# An antibody Fv against a PepSY-like protein from Mesonia

The target is a putative beta-lactamase-inhibitor-like, PepSY-like domain-containing protein from Mesonia. The site is a helical stretch and its neighboring loops, with aromatic, polar and charged side chains.

Target sequence: MMRKWIILGILTLSAVLVGQAQENLDKLPTKALEIVKVNYAGHEIDKVNADPNSGEDSYQVKFKNGTKIDFNEKGEPTQISGEEKVPYDLIPEKMKFFLENRYQDDYVTDWKMDDDGHQIEMKSGAELVFDSDGNFLRNKDL

Starting Fv: VH: EVKLEESGGGLVQPGGSLKLSCAASGFTISDYAMSWVRQTPDKRLELVAATWRDGGTTYYPDSVKGRFTISRDRAKNTLYLQMSSLKSEDTAMYYCTRGGPGPPMFFEYWGQGTLVTVSA VL: DIVMTQSQKFMSTSVGDRVTVTCKASQNVEDYLAWYQQKPGQSPKGLIYSATNRASGVPDRFIGSGSGTDFTLTISNVQSGDLAEYFCQQNFQAPVTFGAGTKLELK

A model of the two together, with the target as the first chain:
């Protein structure tokens, strides 16, 4: 009851100002919506796509700056892509340490993640692979 | 000339708090990775907090995570370590360090240290 | 955690000698290996970074070598001012870890 009223209030205000992106926000799993609100506060949403039957890419949020986030059916991120720096609050702490220690003049723009681990691309073009615990495995370019 | 001068150490009871300061001169602290490294009475060295250049992140090992907070004041060119919930295991000489060259977690310059003693 | 082992706690030497301090990492750390010098009653200072590069102001007689798991610090023509404790450190991954140190003493 209260959730439907709150969603309707947000949708009507956003539909006047932002358009159809607000209509699709309530289709996101709670986990995905929290990530968008917390880590991408102040970013303008361009489009929200929902295809809950696609498994690992069940939901996508596209921002007007070109950033895209894919989520699985549980609302967990599976890919982030674009030109902008990935918020480091999203990145596992061991990976952050490695990146800050070895790539201090660089930043993550693309990130694919699954049960087997992490693959990232840096602004420089470096492609790095980490295991599911965040331990560095290899640089693909070497 | 690069100089690092720590202060704020002392005797404190378990569960207590201290705030350490490190006044830096000869460089701008926002341009470098800055860290706190402690040396326990048995001479073992341990990184307890790091902060990367402005716009970077912070790091804490599990031994102090949630109890220690590193910060800097750009206007005063000063690094801080806020310590809380102190334990006897935290007894050590605390050094302020500047990182680089090469990897930021190479601690090229160290201050003279400030002693923290945690005892009942 | 990566364990850094300095198997020699003490080493005896004479002025003018050549001495080699060893450090072994429990896993491959590539060249992310540093050496520190701590003279009696003083704070540590950075000596070698990236396994082989001398920090600013470090004399040429300090030579770092090795990669992967086995590293050495060689001090040629030992001076009395080199009588200190030497620590290795990996900065390959979190948590960074230090060796227990090797103290260089006069015979």
């Amino acid at each position: 009851m209260m959730r439907k009223w709150i969603i309707l209030g947000i949708l009507t205000l956003s539909a006047v100002l932002v358009g159809q992106a607000q209509e699709n926000l309530d289709k996101l799993p709670t986990k995905a919506l929290e990530i968008v609100k917390v880590n991408y506060a102040g970013h303008e949403i361009d489009k929200v796509n929902a295809d809950p039957n696609s498994g690992e890419d069940s939901y996508q949020v596209k921002f007007k700056n070109g950033t895209k986030i894919d989520f699985n059916e549980k609302g967990e991120p599976t890919q982030i892509s674009g030109e902008e720096k990935v918020p480091y609050d999203l990145i596992p702490e061991k990976m952050k340490f490695f990146l800050e220690n070895r790539y201090q003049d660089d930043y993550v723009t693309d990130w694919k993640m699954d049960d087997d681990g992490h693959q990232i691309e840096m602004k420089s073009g470096a492609e790095l692979v980490f295991d599911s615990d965040g331990n560095f495995l290899r640089n693909k370019d070497l | 000339e690069v100089k690092l001068e720590e202060s704020g150490g002392g005797l404190v009871q378990p569960g207590g708090s201290l705030k350490l300061s490190c006044a830096a001169s000869g460089f701008t602290i926002s341009d470098y990775a800055m860290s706190w490294v402690r040396q326990t009475p048995d001479k073992r060295l341990e990184l307890v907090a790091a902060t990367w250049r402005d716009g970077g992140t912070t790091y804490y090992p599990d031994s102090v995570k949630g109890r220690f907070t590193i910060s800097r004041d750009r206007a005063k060119n000063t690094l801080y370590l806020q310590m809380s919930s102190l334990k006897s295991e935290d007894t050590a000489m605390y050094y302020c360090t500047r990182g680089g060259p090469g990897p930021p977690m190479f601690f090229e310059y160290w201050g003279q240290g400030t002693l923290v003693t945690v005892s009942a | 955690d990566i364990v850094m082992t300095q198997s020699q706690k003490f080493m005896s030497t004479s002025v003018g000698d050549r001495v080699t301090v060893t450090c072994k990492a429990s896993q491959n750390v590539e060249d992310y290996l540093a050496w520190y010098q701590q003279k009696p009653g003083q704070s540590p200072k950075g000596l070698i970074y990236s396994a082989t590069n001398r920090a600013s102001g470090v004399p040429d007689r300090f030579i770092g070598s090795g990669s992967g798991t086995d590293f050495t610090l060689t001090i040629s023509n030992v001076q009395s001012g080199d009588l200190a404790e030497y620590f290795c450190q990996q900065n390959f991954q979190a948590p960074v870890t230090f060796g227990a140190g090797t103290k260089l003493e006069l015979k």

Numbering runs sequentially along each chain; binder residues are marked VH or VL, and unmarked residues belong to the target. All structures and binding effects here are computed and would need confirming by experiment.

## The CDRs facing the helix and adjoining loop

VL Asn91→His, in CDR-L3, ranks worse than the starting design. The original residue hydrogen bonds through its backbone to Asn101. Histidine yields no reliable model of the complex, so crowding by its ring is only a possibility.

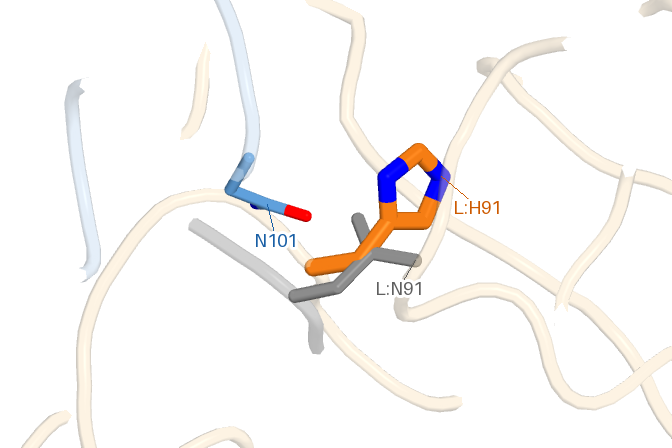
VL Asn91→His beside Asn101, with the old side chain gray, the new one orange and target residues blue. In every panel, a dashed line is a polar contact in that particular model; the text follows the consensus of the predictions, so the two can differ.

VH Arg53→Lys, in CDR-H2, is predicted to be harmless. Lysine keeps the salt bridge to Asp105 but gives up arginine's contact with Gln104, suggesting that the charge matters more than the packing.

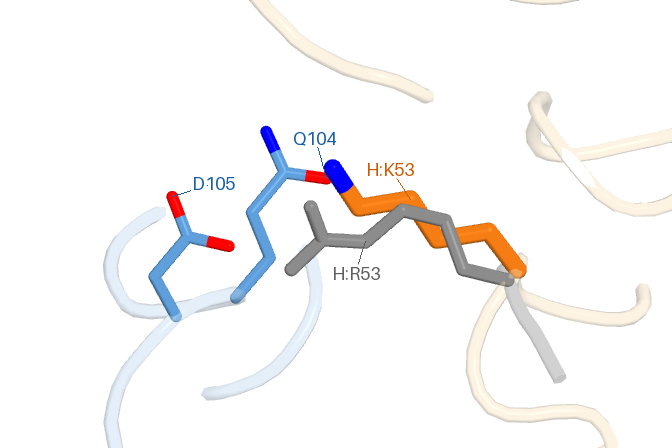
VH Arg53→Lys with Gln104 and Asp105.

In CDR-H3, VH Met105→Gln ranks lower. Methionine lies against Phe97 and Asn101, and its backbone hydrogen bonds to Asn101. Glutamine retains only the Phe97 contact, and its polar amide is probably a poorer partner for that ring.

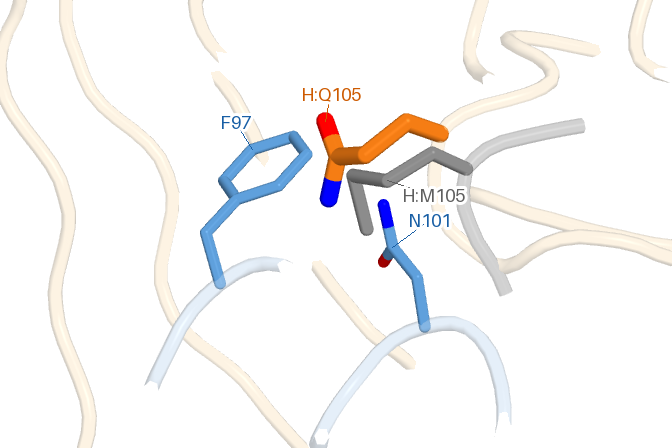
VH Met105→Gln with Phe97 and Asn101.

VH Thr57→Ala, in CDR-H2, leaves the ranking essentially unchanged. Threonine only grazes Tyr88, Lys96 and Glu100, whereas alanine settles against Tyr88 and Glu100. The backbone hydrogen bond from VH Met105 to Asn101 also disappears, without evident net cost.

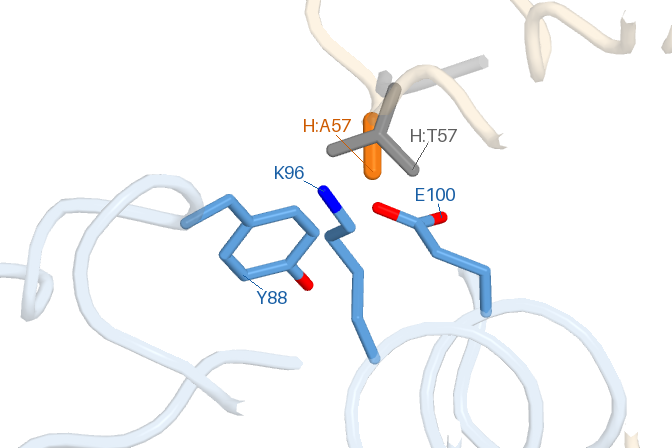
VH Thr57→Ala with Tyr88, Lys96 and Glu100.

VH Trp52→Gln, in the same CDR, ranks far worse. Tryptophan rests against Phe97 and Glu100 and hydrogen bonds to the Glu100 backbone. The glutamine variant cannot be placed reliably, perhaps because a flexible amide cannot replace a broad ring.

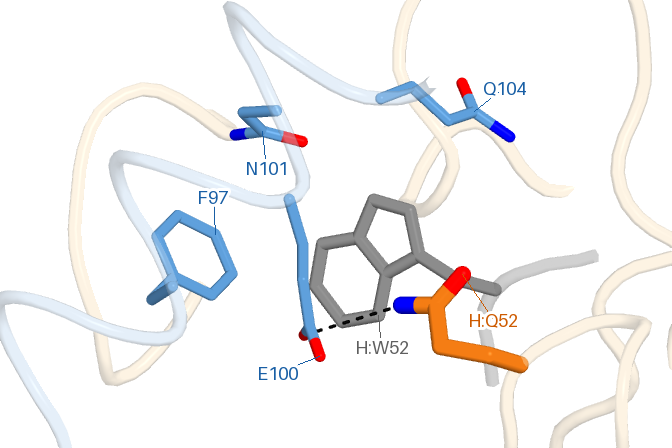
VH Trp52→Gln with Phe97, Glu100, Asn101 and Gln104.

VL Asn91→Asp ranks better and becomes the best design so far. Aspartate preserves the backbone hydrogen bond to Asn101 and adds side-chain hydrogen bonding to it. A compact carboxylate is a good acceptor for an amide, which may explain the contrast with the bulkier histidine.

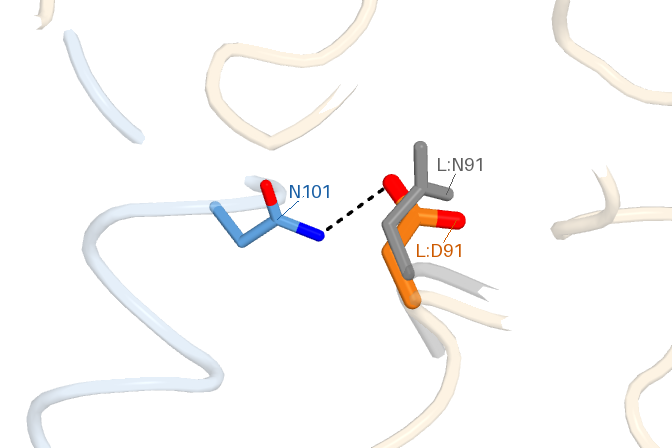
VL Asn91→Asp with Asn101.

On this new background, VH Pro104→Val in CDR-H3 ranks about the same and is not kept. Valine maintains proline's contact with Asn101 and adds backbone hydrogen bonding. Around Arg102, VH Pro103 and VL Ser50 gain contacts while VL Phe92 loses its own, so the changes may cancel.

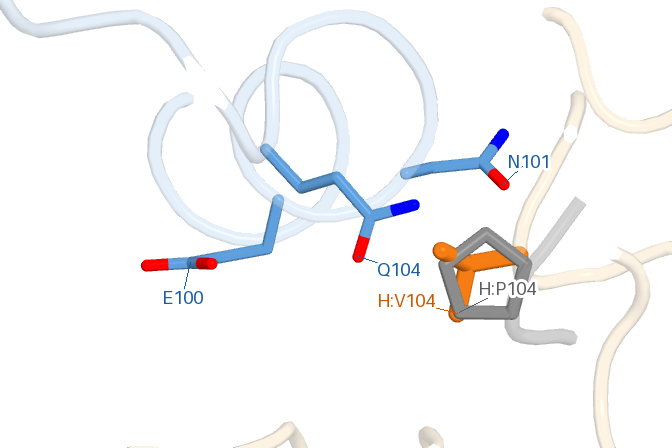
VH Pro104→Val with Glu100, Asn101 and Gln104.

## CDR-H2 against target Phe97 and Glu100

VH Trp52→Pro is predicted to be very harmful. No dependable model emerges to compare with tryptophan's contacts at Phe97 and Glu100. Proline removes the aromatic surface and may also distort the loop.

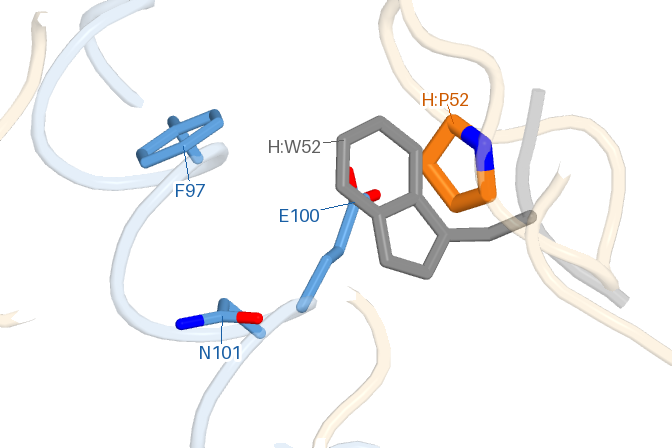
VH Trp52→Pro with Phe97, Glu100 and Asn101.

VH Trp52→Phe ranks higher and joins VL Asp91 in the best design so far. Phenylalanine loses the hydrogen bond to the Glu100 backbone but contacts Asn101 as well as Phe97 and Glu100. Elsewhere, the VH Gly102 backbone bonds to Gln104, an unfavorable approach of VH Asp54 to Glu100 disappears, and VH Thr57 loses a hydrogen bond to Glu100. The smaller ring may let the loops sit more comfortably.

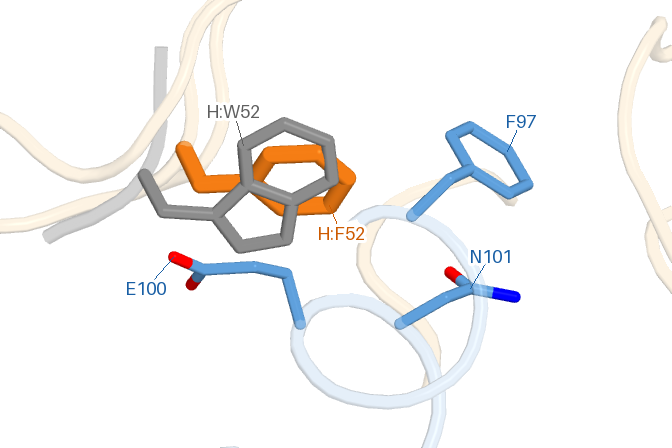
VH Trp52→Phe with Phe97, Glu100 and Asn101.

VH Phe52→Leu ranks much lower. Leucine touches Glu100 but loses Phe97 and Asn101, and a restored hydrogen bond from VH Thr57 to Glu100 does not compensate. Hydrophobicity without a flat ring appears insufficient.

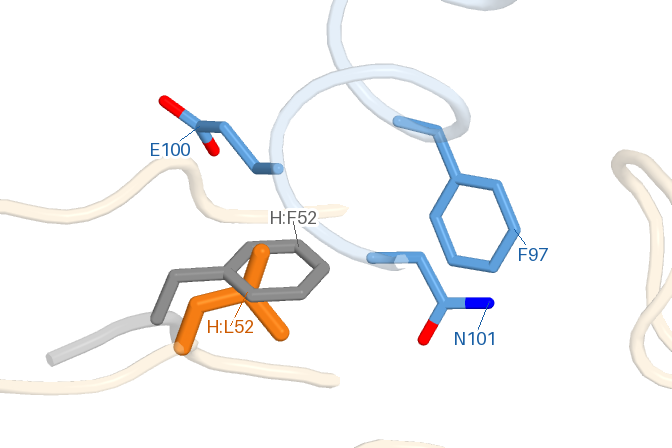
VH Phe52→Leu with Phe97, Glu100 and Asn101.

The ranking hardly moves with VH Thr57→Ile. Isoleucine keeps the contacts that threonine now makes with Lys96 and Glu100 and reaches Tyr88, but the backbone hydrogen bond to Glu100 is lost. VL Gln93 meanwhile engages Asn135 and Phe136. As with alanine, the position seems permissive, and threonine stays.

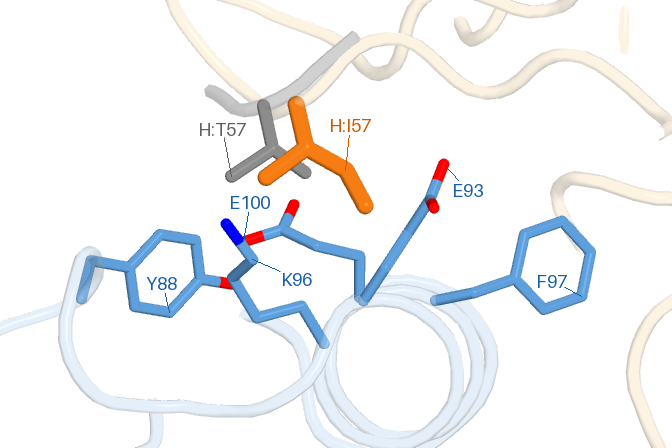
VH Thr57→Ile with Tyr88, Glu93, Lys96, Phe97 and Glu100.

## The CDRs around target Arg102 and Phe97

VL Phe92→Gln, in CDR-L3, is predicted to be harmless but is not adopted. Phenylalanine's packing against Arg102 and Phe136 is lost, while the backbone hydrogen bond to Arg102 survives and VH Thr57 bonds to Glu100. This ring appears dispensable.

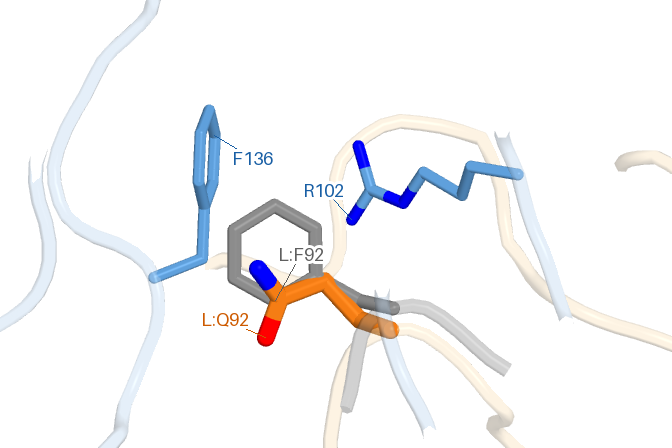
VL Phe92→Gln with Arg102 and Phe136.

VH Phe52→Asn ranks far lower. Asparagine touches and hydrogen bonds to Glu100 but no longer reaches Phe97 or Asn101. VH Arg53 and VH Gly102 release Gln104, and Arg102 swaps its salt bridge from VL Glu30 to VL Asp91. The new polar contacts apparently cannot make up for the missing ring.

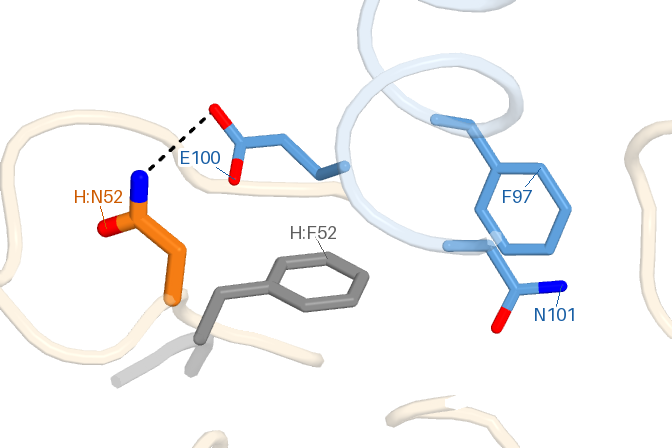
VH Phe52→Asn with Phe97, Glu100 and Asn101.

In CDR-L1, VL Tyr32→Leu ranks level with the best design so far, and tyrosine is retained. Leucine still lies against Arg102 but cannot supply tyrosine's hydrogen bond. VL Phe92 also loses Arg102, which new contacts from VL Gln93 to Asn135 and Phe136 may offset.

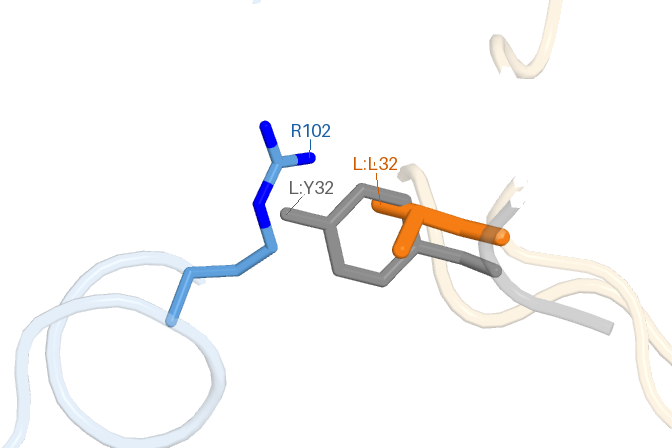
VL Tyr32→Leu with Arg102.

VH Phe52→Ala is predicted to be strongly harmful. The variant has no reliable modelled placement, but a methyl group is unlikely to span Phe97, Glu100 and Asn101 as the ring does.

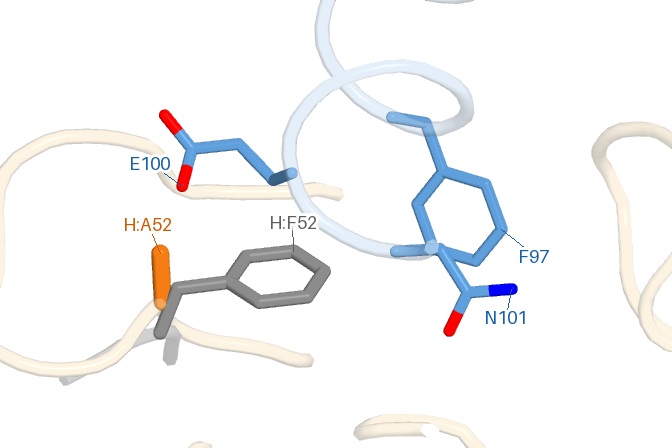
VH Phe52→Ala with Phe97, Glu100 and Asn101.

## CDR-L3 near target Glu93 and Phe136

VL Ala94→Glu ranks worse. Glutamate keeps alanine's contact with Phe97, touches Lys94 and hydrogen bonds to its backbone. It also brings a negative charge close to Glu93, and that repulsion probably outweighs the gains.

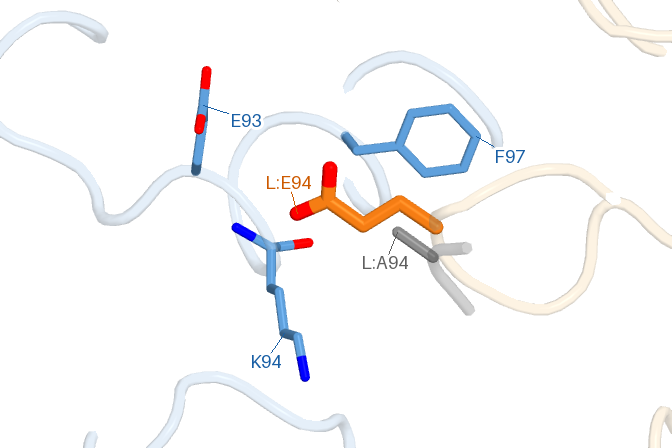
VL Ala94→Glu with Glu93, Lys94 and Phe97.

VL Gln93→Asn is predicted to be helpful and is carried forward. Glutamine only brushes Phe97, Asn135 and Phe136. Asparagine nestles against the latter pair and hydrogen bonds to the Phe136 backbone, although the salt bridge from VL Glu30 to Arg102 is lost. The shorter side chain may hold its amide more steadily, but glutamine makes similar contacts in variants that rank no higher, so contacts explain the gain only partly.

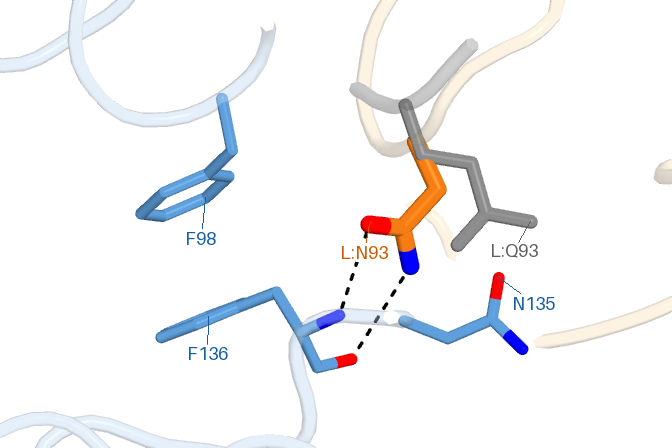
VL Gln93→Asn with Phe98, Asn135 and Phe136.

## The complete interface

The best design overall combines VH Trp52→Phe, VL Asn91→Asp and VL Gln93→Asn. It ranks far better than the starting design, and its interface is predicted with moderate confidence.

Final Fv: VH: EVKLEESGGGLVQPGGSLKLSCAASGFTISDYAMSWVRQTPDKRLELVAATFRDGGTTYYPDSVKGRFTISRDRAKNTLYLQMSSLKSEDTAMYYCTRGGPGPPMFFEYWGQGTLVTVSA VL: DIVMTQSQKFMSTSVGDRVTVTCKASQNVEDYLAWYQQKPGQSPKGLIYSATNRASGVPDRFIGSGSGTDFTLTISNVQSGDLAEYFCQQDFNAPVTFGAGTKLELK

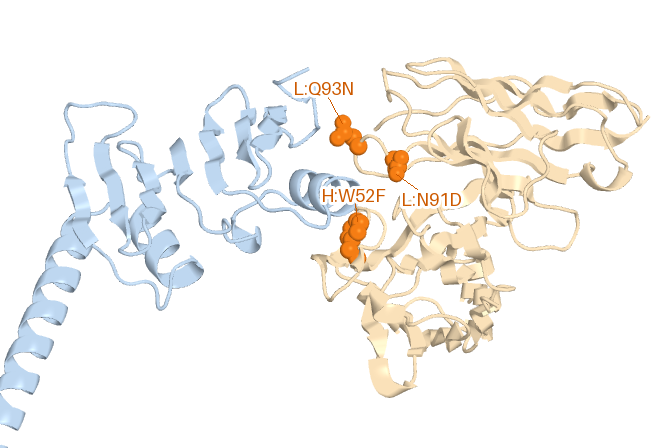
The whole final complex, with the target pale blue, the binder pale orange and the side chains that differ from the start as orange spheres.

The predictions favor a binder that surrounds Phe97 with nonpolar side chains and hydrogen bonds to Asn101. The strongest preference is for an aromatic ring at VH position 52, phenylalanine ahead of tryptophan. Methionine is preferred to glutamine at VH position 105. VH Tyr59 and VL Val96 also contact Phe97, though neither is varied.

Short polar side chains are favored in CDR-L3: aspartate at VL position 91 for Asn101, and asparagine at VL position 93 for the Phe136 backbone. Either arginine or lysine at VH position 53 pairs with Asp105, while the untested framework residue VH Lys65 pairs with Glu93. VH positions 57 and 104 and VL positions 32 and 92 tolerate the mutations tried.

The predictions argue against histidine at VL position 91, glutamate at VL position 94 beside the target's Glu93 and, above all, a non-aromatic residue at VH position 52.